# Antibody variants against an eCIS core domain-containing protein

The binder covered a mostly helical surface of an eCIS core domain-containing protein from Gammaproteobacteria. There, a helix ran out into a loop beside other helical segments, presenting a mix of nonpolar side chains, charged groups and exposed backbone.

Target sequence: MYQEEQEPAPMPVQRKNNTGLPDHIKAGVEHLSGMSMDHVRVSYNSPRPAQLNAHAYAQGNRILMAPGQAHHVAHEAWHVVQQAQGRVAPTTQFAGQAINDSPALEREADVMGAKAASVGRGLV

Starting antibody Fv: VH: QVQLQQSGPRLVRPSQTLSLTCAISGDSISSGRAFWSWIRQSPSRGLEWLGRTSVSPYASNYYAVSVKSRITVNPDTSRNQFTLQLNSVTPEDTALYYCARSSSSPFEPDAFAYWGQGTLVTVSS VL: QSALTQPASVSGSPGQSITISCTGTSSDVEGLRFVSWYQQHPDKAPKVLLYDASKRPSGVSSRFSGSKSGNTASLTISGLQAEDQADYHCSSVAYVGRYVFGGGTKLTVL

Predicted structure:
Amino acid sequence: MYQEEQEPAPMPVQRKNNTGLPDHIKAGVEHLSGMSMDHVRVSYNSPRPAQLNAHAYAQGNRILMAPGQAHHVAHEAWHVVQQAQGRVAPTTQFAGQAINDSPALEREADVMGAKAASVGRGLV
Amino acid sequence: QVQLQQSGPRLVRPSQTLSLTCAISGDSISSGRAFWSWIRQSPSRGLEWLGRTSVSPYASNYYAVSVKSRITVNPDTSRNQFTLQLNSVTPEDTALYYCARSSSSPFEPDAFAYWGQGTLVTVSS
Amino acid sequence: QSALTQPASVSGSPGQSITISCTGTSSDVEGLRFVSWYQQHPDKAPKVLLYDASKRPSGVSSRFSGSKSGNTASLTISGLQAEDQADYHCSSVAYVGRYVFGGGTKLTVL
């Protein structure tokens, strides 16, 4: 948020990150995607990924991480970007849940998640 | 093949708003993996990135700190173009203005790979 | 003053190799990220030569190579040709969604 005031310009106001994404991951994903990630919510230590035979997954604006899997959160954040871009459709089903397991989208999430972590470390 | 065609006035008076347009062919402004930037060039400052826009859900625009209070970059999806508005110009805003496309796709160069032809804008009385 | 420092000019003879440096000089560009290099001939728009410090887009000669170490990136042009006479610019990511360019380097081929 930016406003012009009559007083000397203060230091920029820092917005609090309530998403559950590490600050550098959020910054890197926002830089690379051009999308605000302020609406994203991460649940760590969730039992739900195991119900889908997964370590983590992203659905809409939510990221769910199984216990011990926090190091994969950048990858999942990029799945949120892919879903927002309308690029994710069901490819299979498991336990009654529609799943996308596209190799191409997974490779992109790996590459872009790693890039986000790298560039983001310099931006916070 | 992506091509960027610029248009806009070449002379602007101090305190007025500089407005430029960049028309896109060979790509859609709504592609979701493209970023649309304005970059200017002057002998004293060299190349200077000014701002970036995109068309996506939750899209954020980013602007250079030096112009942040005066600049707007907007997409126009109905005309497949994007614009620069720079308010309250001074002679220091005299420059050759370019529009450019970059991409976040891992399958395309992560750089300004496509540039418009340039528009020399003079700000003087 | 540019946040990235490049030499103002360099020169070389046909067939030689030359290197142009790009160094981050402010807290805004500590640890160069997503470095790109651009070639610009007179009255022409810049053309990307390298991205991600060392990767070449399709159609760019292998005579152009790049590296990055710490806060300095380098563009090397081997086998200089007369057509390489141009201005060369580097860029880096500075902040989320924001970029900076170096001041540019004029290459003269003698």

HC and LC mark the binder's heavy and light chains, each numbered sequentially rather than by an antibody scheme. Every structure and binding outcome here was computed, not measured. Each round applied its replacements to the best design so far.

## 1. HC Gly32Asn + HC Phe35Tyr

Predicted affinity was much lower with HC Gly32Asn + HC Phe35Tyr, and the starting design stayed. In CDR-H1, the glycine backbone had hydrogen-bonded to target Gln85, while the phenylalanine lay against target Leu32, Ser33 and Gly34. The variant could not be placed reliably. Lost backbone freedom or a poorly accommodated hydroxyl might explain this, but the replacements were not tested separately.

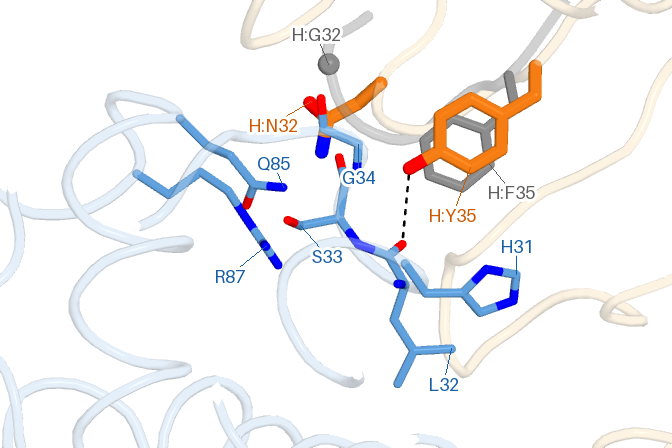
HC Gly32Asn + HC Phe35Tyr near target Leu32, Ser33, Gly34 and Gln85, with old side chains gray, new ones orange and target residues blue. Each close-up shows one of several predicted models, with close polar atoms joined by dashes; the discussion ignores those that don't recur across predictions.

## 2. LC Tyr95Lys

LC Tyr95Lys was predicted to be beneficial and was carried forward. This CDR-L3 position traded an aromatic ring for a flexible, positively charged side chain. Both residues only grazed target His31 and Leu123, so the contacts did not explain the gain.

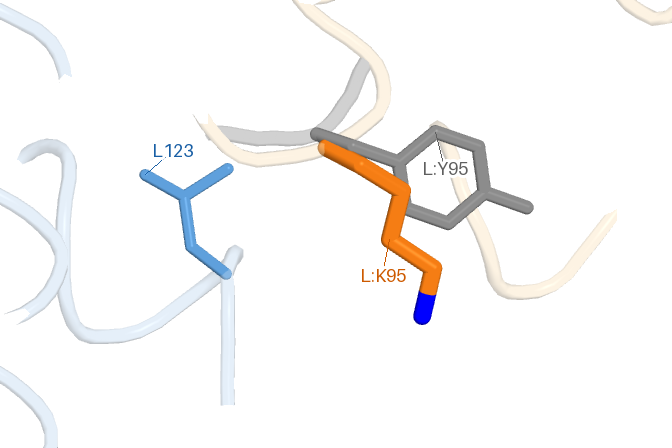
LC Tyr95Lys beside target Leu123.

## 3. LC Val96Met

With LC Val96Met, predicted affinity was far lower, so valine was retained. It had nestled against target Ala27, Glu30, His31 and Leu123 from CDR-L3. The variant gave no dependable binding pose, possibly because the longer methionine did not fit so close to the helix.

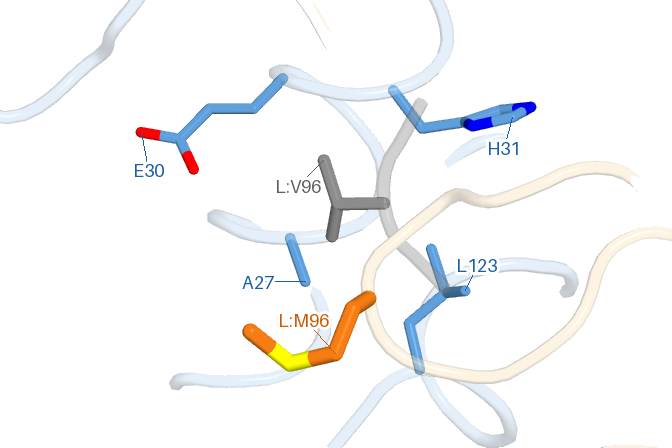
LC Val96Met laid onto the earlier design's pose, with target Ala27, Glu30, His31 and Leu123.

## 4. LC Val93Asn

LC Val93Asn was predicted to be strongly deleterious and was dropped. This CDR-L3 valine had rested on target His31, and with asparagine the binder's placement became uncertain. A polar amide may be costly to bury where a nonpolar side chain had covered the histidine.

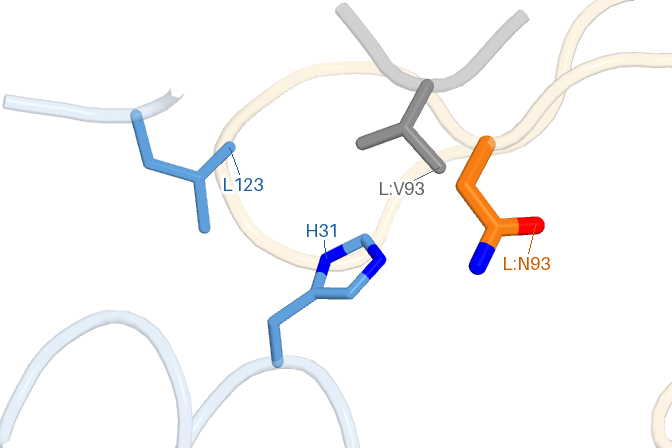
LC Val93Asn with target His31 and Leu123.

## 5. HC Arg33Ile

HC Arg33Ile gave higher predicted affinity and joined the best design so far. The CDR-H1 arginine had formed a salt bridge with target Glu108 but also sat near the like charge of target Arg87. Isoleucine instead leaned on target Trp78. Elsewhere, the HC Ser104 backbone gained a hydrogen bond to target Lys115 and HC Pro106 met target Val111, while LC Arg33 left target Val119. Relief of repulsion and new nonpolar contact plausibly outweighed the lost salt bridge.

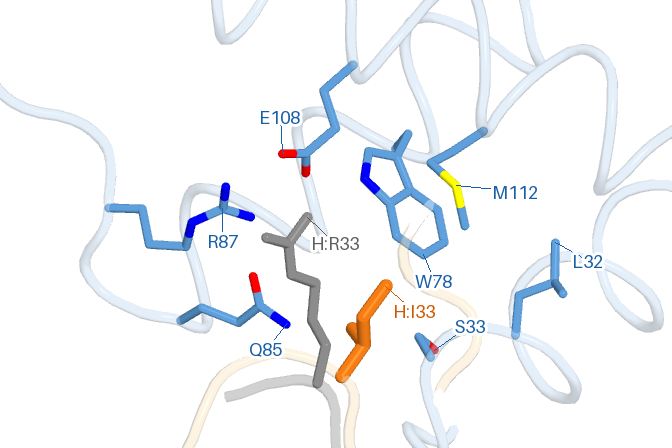
HC Arg33Ile among target Trp78, Arg87 and Glu108.

## 6. HC Ser104Val

Predicted affinity was much lower after HC Ser104Val, which was not kept. The CDR-H3 serine had touched target Leu32 and hydrogen-bonded to its backbone, while its own backbone bonded to target Lys115. Valine contacted target Trp78 instead, and HC Pro106 reached target Glu108. The added packing apparently could not replace the hydrogen bonds.

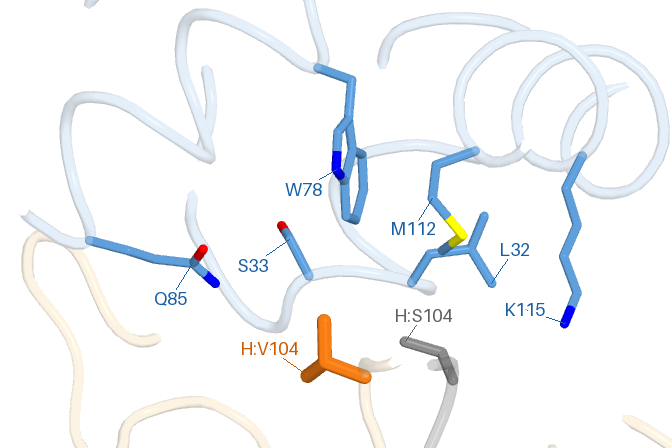
HC Ser104Val with target Leu32, Trp78 and Lys115.

## 7. HC Ser104Glu

HC Ser104Glu was predicted to be severely deleterious, and serine remained. No trustworthy pose emerged to show what became of the bonds to target Leu32 and Lys115. Since valine and glutamate are both larger than serine and lack its hydroxyl, the site probably favored a small hydrogen-bond donor.

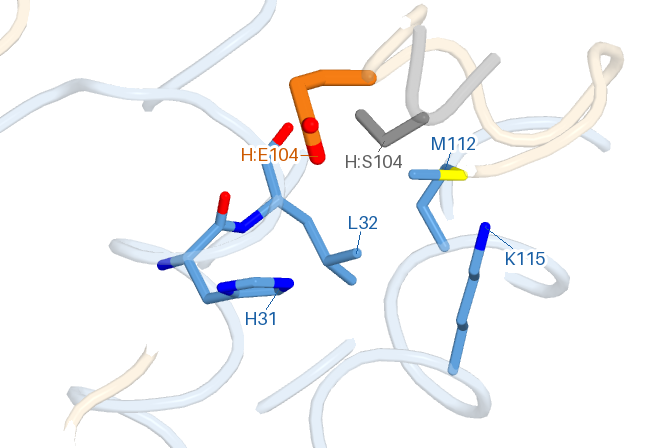
HC Ser104Glu superimposed on the earlier design's pose, with target Leu32 and Lys115.

## 8. LC Glu30Arg

The charge reversal LC Glu30Arg was predicted to be neutral and was not adopted. Neither residue made lasting contact with the target from this CDR-L1 position, which likely explained the indifference to charge.

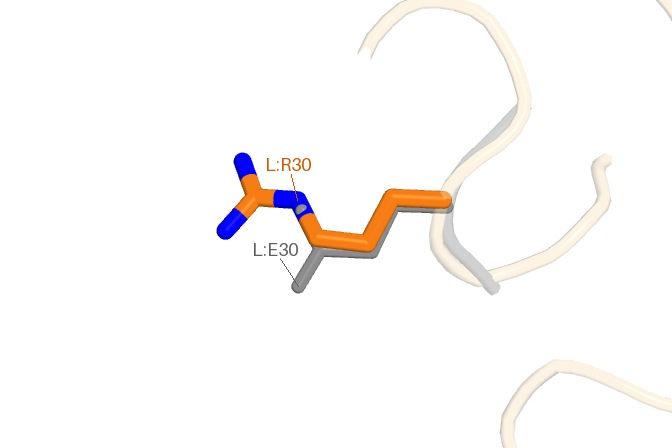
LC Glu30Arg, with no target residue near enough to draw.

## 9. HC Tyr58Asn

HC Tyr58Asn left predicted affinity about the same, so tyrosine stayed. Asparagine preserved the main-chain hydrogen bond between CDR-H2 and target Ser36 but lost the ring's contact with target His39. LC Arg33 also regained target Val119. The backbone at HC position 58 seemed to matter more than its side chain.

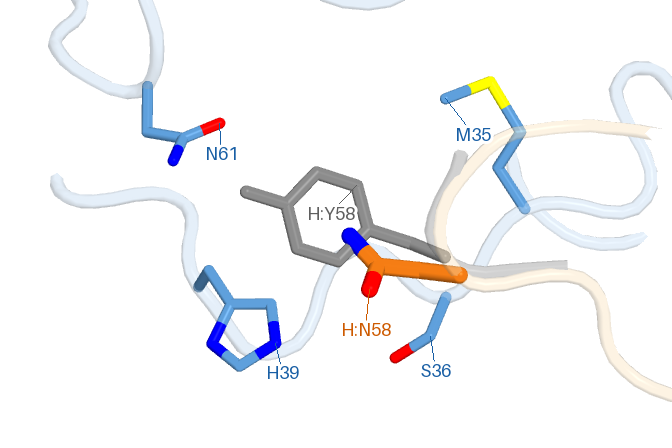
HC Tyr58Asn beside target Ser36 and His39.

## 10. HC Ser60Ile + LC Val96Gly

Together, HC Ser60Ile + LC Val96Gly gave higher predicted affinity, and both were carried forward. In CDR-H2, isoleucine kept serine's main-chain hydrogen bond with target Gly34 and added packing against target Glu30, Met35 and Ser36. In CDR-L3, glycine gave up valine's side-chain contacts but bonded backbone to backbone with target Leu123.

HC Ser56 and HC Tyr62 gained hydrogen bonds to the backbone of target Gly34 and His31, respectively. HC Tyr58 settled against target Ser36, while HC Pro106 lost target Val111. More bulk in one loop and less in the other may have seated the binder better, though neither replacement could be credited alone.

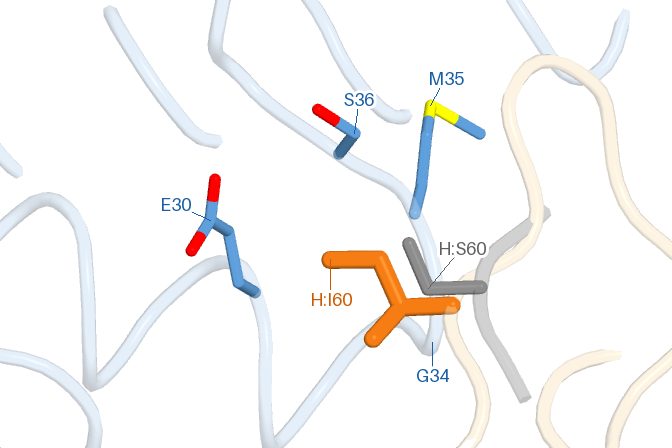
HC Ser60Ile with target Glu30, Gly34, Met35 and Ser36.

## 11. HC Tyr58Asn

Repeated on the updated design, HC Tyr58Asn was again predicted to be neutral and was set aside. Packing against target Ser36 and His39 disappeared, but the main-chain bond to target Ser36 survived, further suggesting that the ring was dispensable.

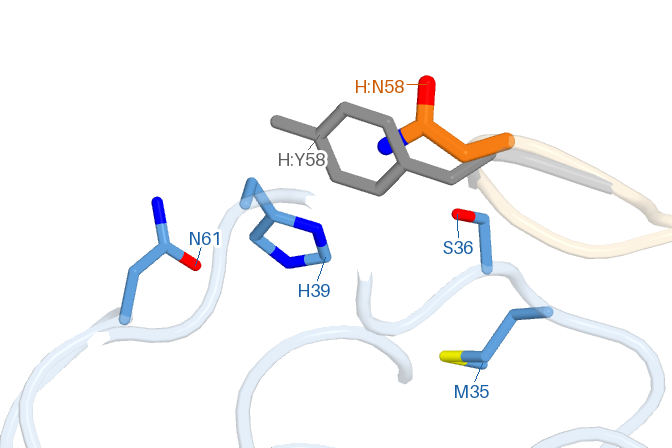
HC Tyr58Asn near target Met35, Ser36 and His39.

## 12. HC Ile33Phe + HC Asp110Phe

Predicted affinity was essentially unchanged by HC Ile33Phe + HC Asp110Phe, and neither was kept. HC Ile33 by now only brushed the target, Trp78 included, whereas phenylalanine pressed on target Glu108 and Met112. In CDR-H3, the salt bridge from HC Asp110 to target Lys115 gave way to packing against target Leu32 and Lys115.

HC Pro106, LC Arg33 and LC Phe34 picked up target Val111, Arg121 and Ser118, respectively, and LC Val93 lost target His31. Gains and losses may have cancelled.

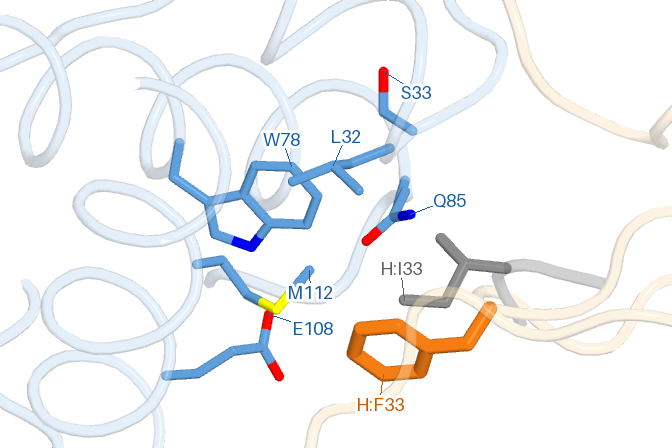
HC Ile33Phe among target Trp78, Glu108 and Met112.

## 13. HC Asp110Glu

HC Asp110Glu was predicted to be neutral, leaving aspartate in place. The longer acid maintained the salt bridge with target Lys115, presumably helped by lysine's flexibility. Meanwhile, HC Ile33 closed onto target Trp78, and LC Phe34 lost contact with target Lys115.

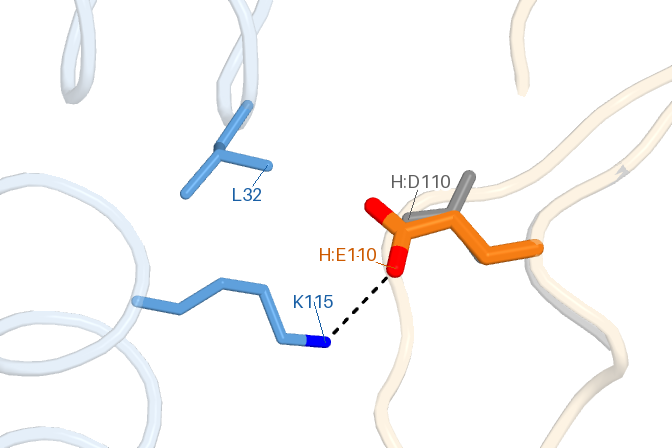
HC Asp110Glu with target Leu32 and Lys115.

## 14. LC Phe34Ile

Little changed in predicted affinity with LC Phe34Ile, which was not adopted. The CDR-L1 ring had spanned target Leu32, Lys115 and Val119, and isoleucine reached only the last. A smaller nonpolar side chain appeared sufficient.

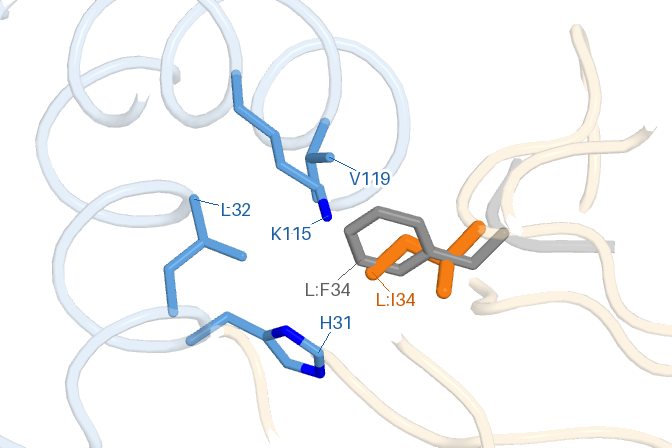
LC Phe34Ile near target Leu32, Lys115 and Val119.

## 15. LC Arg33Glu

LC Arg33Glu made no clear difference to predicted affinity, and arginine stayed. It had lain against target Gly122 from CDR-L1, while glutamate merely skimmed target Ser118 and Gly122. With no salt bridge to lose, charge probably counted for little here.

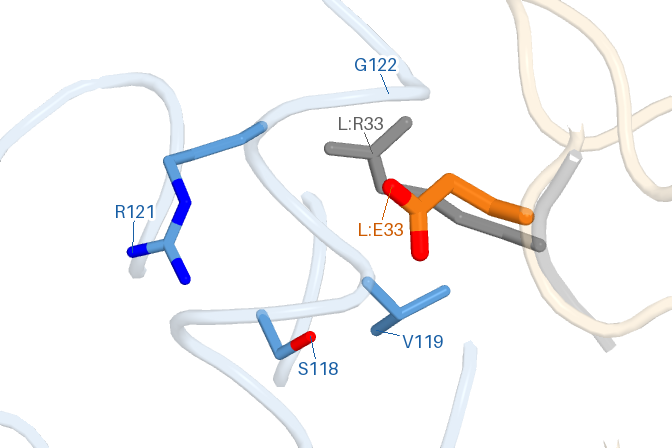
LC Arg33Glu beside target Ser118 and Gly122.

## 16. HC Tyr58Asn + HC Ile60Pro

The pair HC Tyr58Asn + HC Ile60Pro was predicted to be strongly deleterious and was discarded. The tyrosine and isoleucine had packed along the target loop and formed main-chain bonds with its Ser36 and Gly34, but the variant had no reliable pose. Because HC Tyr58Asn alone was neutral in round 11, proline was the likely cause. It lacks a backbone NH and restricts the chain's shape, either of which could disrupt this pairing.

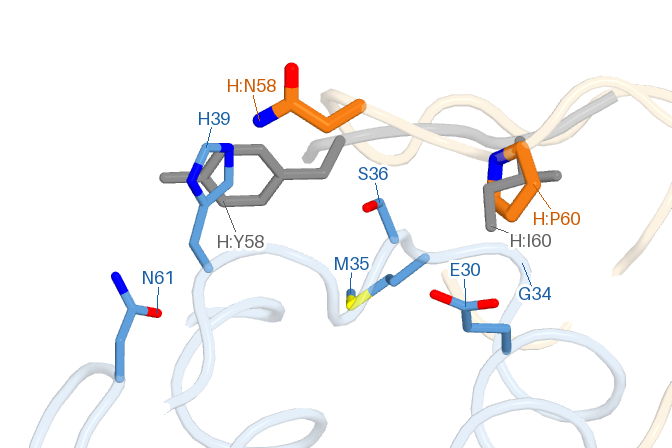
HC Tyr58Asn + HC Ile60Pro with target Gly34, Met35, Ser36 and His39.

## The final design and what the target favored

The best design overall came from round 10 and carried HC Arg33Ile + HC Ser60Ile + LC Tyr95Lys + LC Val96Gly. Its predicted affinity was much higher than the starting design's. Its interface was modelled with confidence, with LC Lys95 now resting against target Leu123 and Val124.

Final sequence: VH: QVQLQQSGPRLVRPSQTLSLTCAISGDSISSGIAFWSWIRQSPSRGLEWLGRTSVSPYAINYYAVSVKSRITVNPDTSRNQFTLQLNSVTPEDTALYYCARSSSSPFEPDAFAYWGQGTLVTVSS VL: QSALTQPASVSGSPGQSITISCTGTSSDVEGLRFVSWYQQHPDKAPKVLLYDASKRPSGVSSRFSGSKSGNTASLTISGLQAEDQADYHCSSVAKGGRYVFGGGTKLTVL

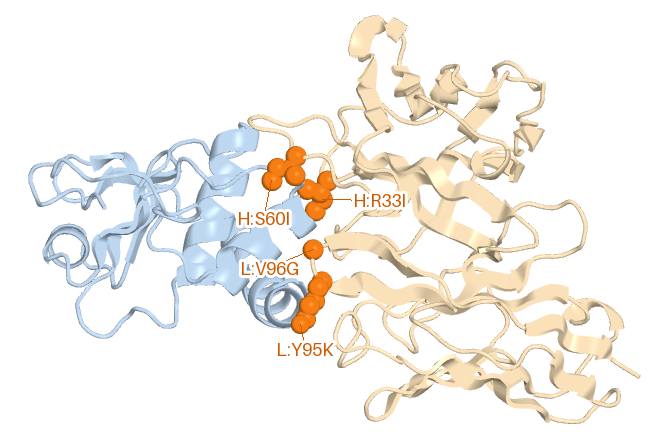
The whole final complex, with the target pale blue, the binder pale orange and side chains that differ from the start as orange spheres.

The predictions favored a binder that hydrogen-bonded to the target backbone from His31 to Ser36, using HC Arg52, Ser54, Ser56, Tyr62 and Ser104 and the main chain of HC positions 58 and 60. Around these bonds, HC Phe35 covered target Leu32 to Gly34, and LC Val93 and LC Tyr99 covered target His31.

The preferred side chains were a small hydroxyl-bearing one at HC 104, nonpolar ones at HC 33 and LC 93, and lysine over tyrosine at LC 95. Isoleucine at HC 60 was favored together with glycine at LC 96. HC 58 and 110 and LC 30, 33 and 34 tolerated the replacements tried. The predictions argued against proline at HC 60, larger residues at HC 104, a long side chain at LC 96, a polar amide at LC 93, and the combination HC Gly32Asn + HC Phe35Tyr.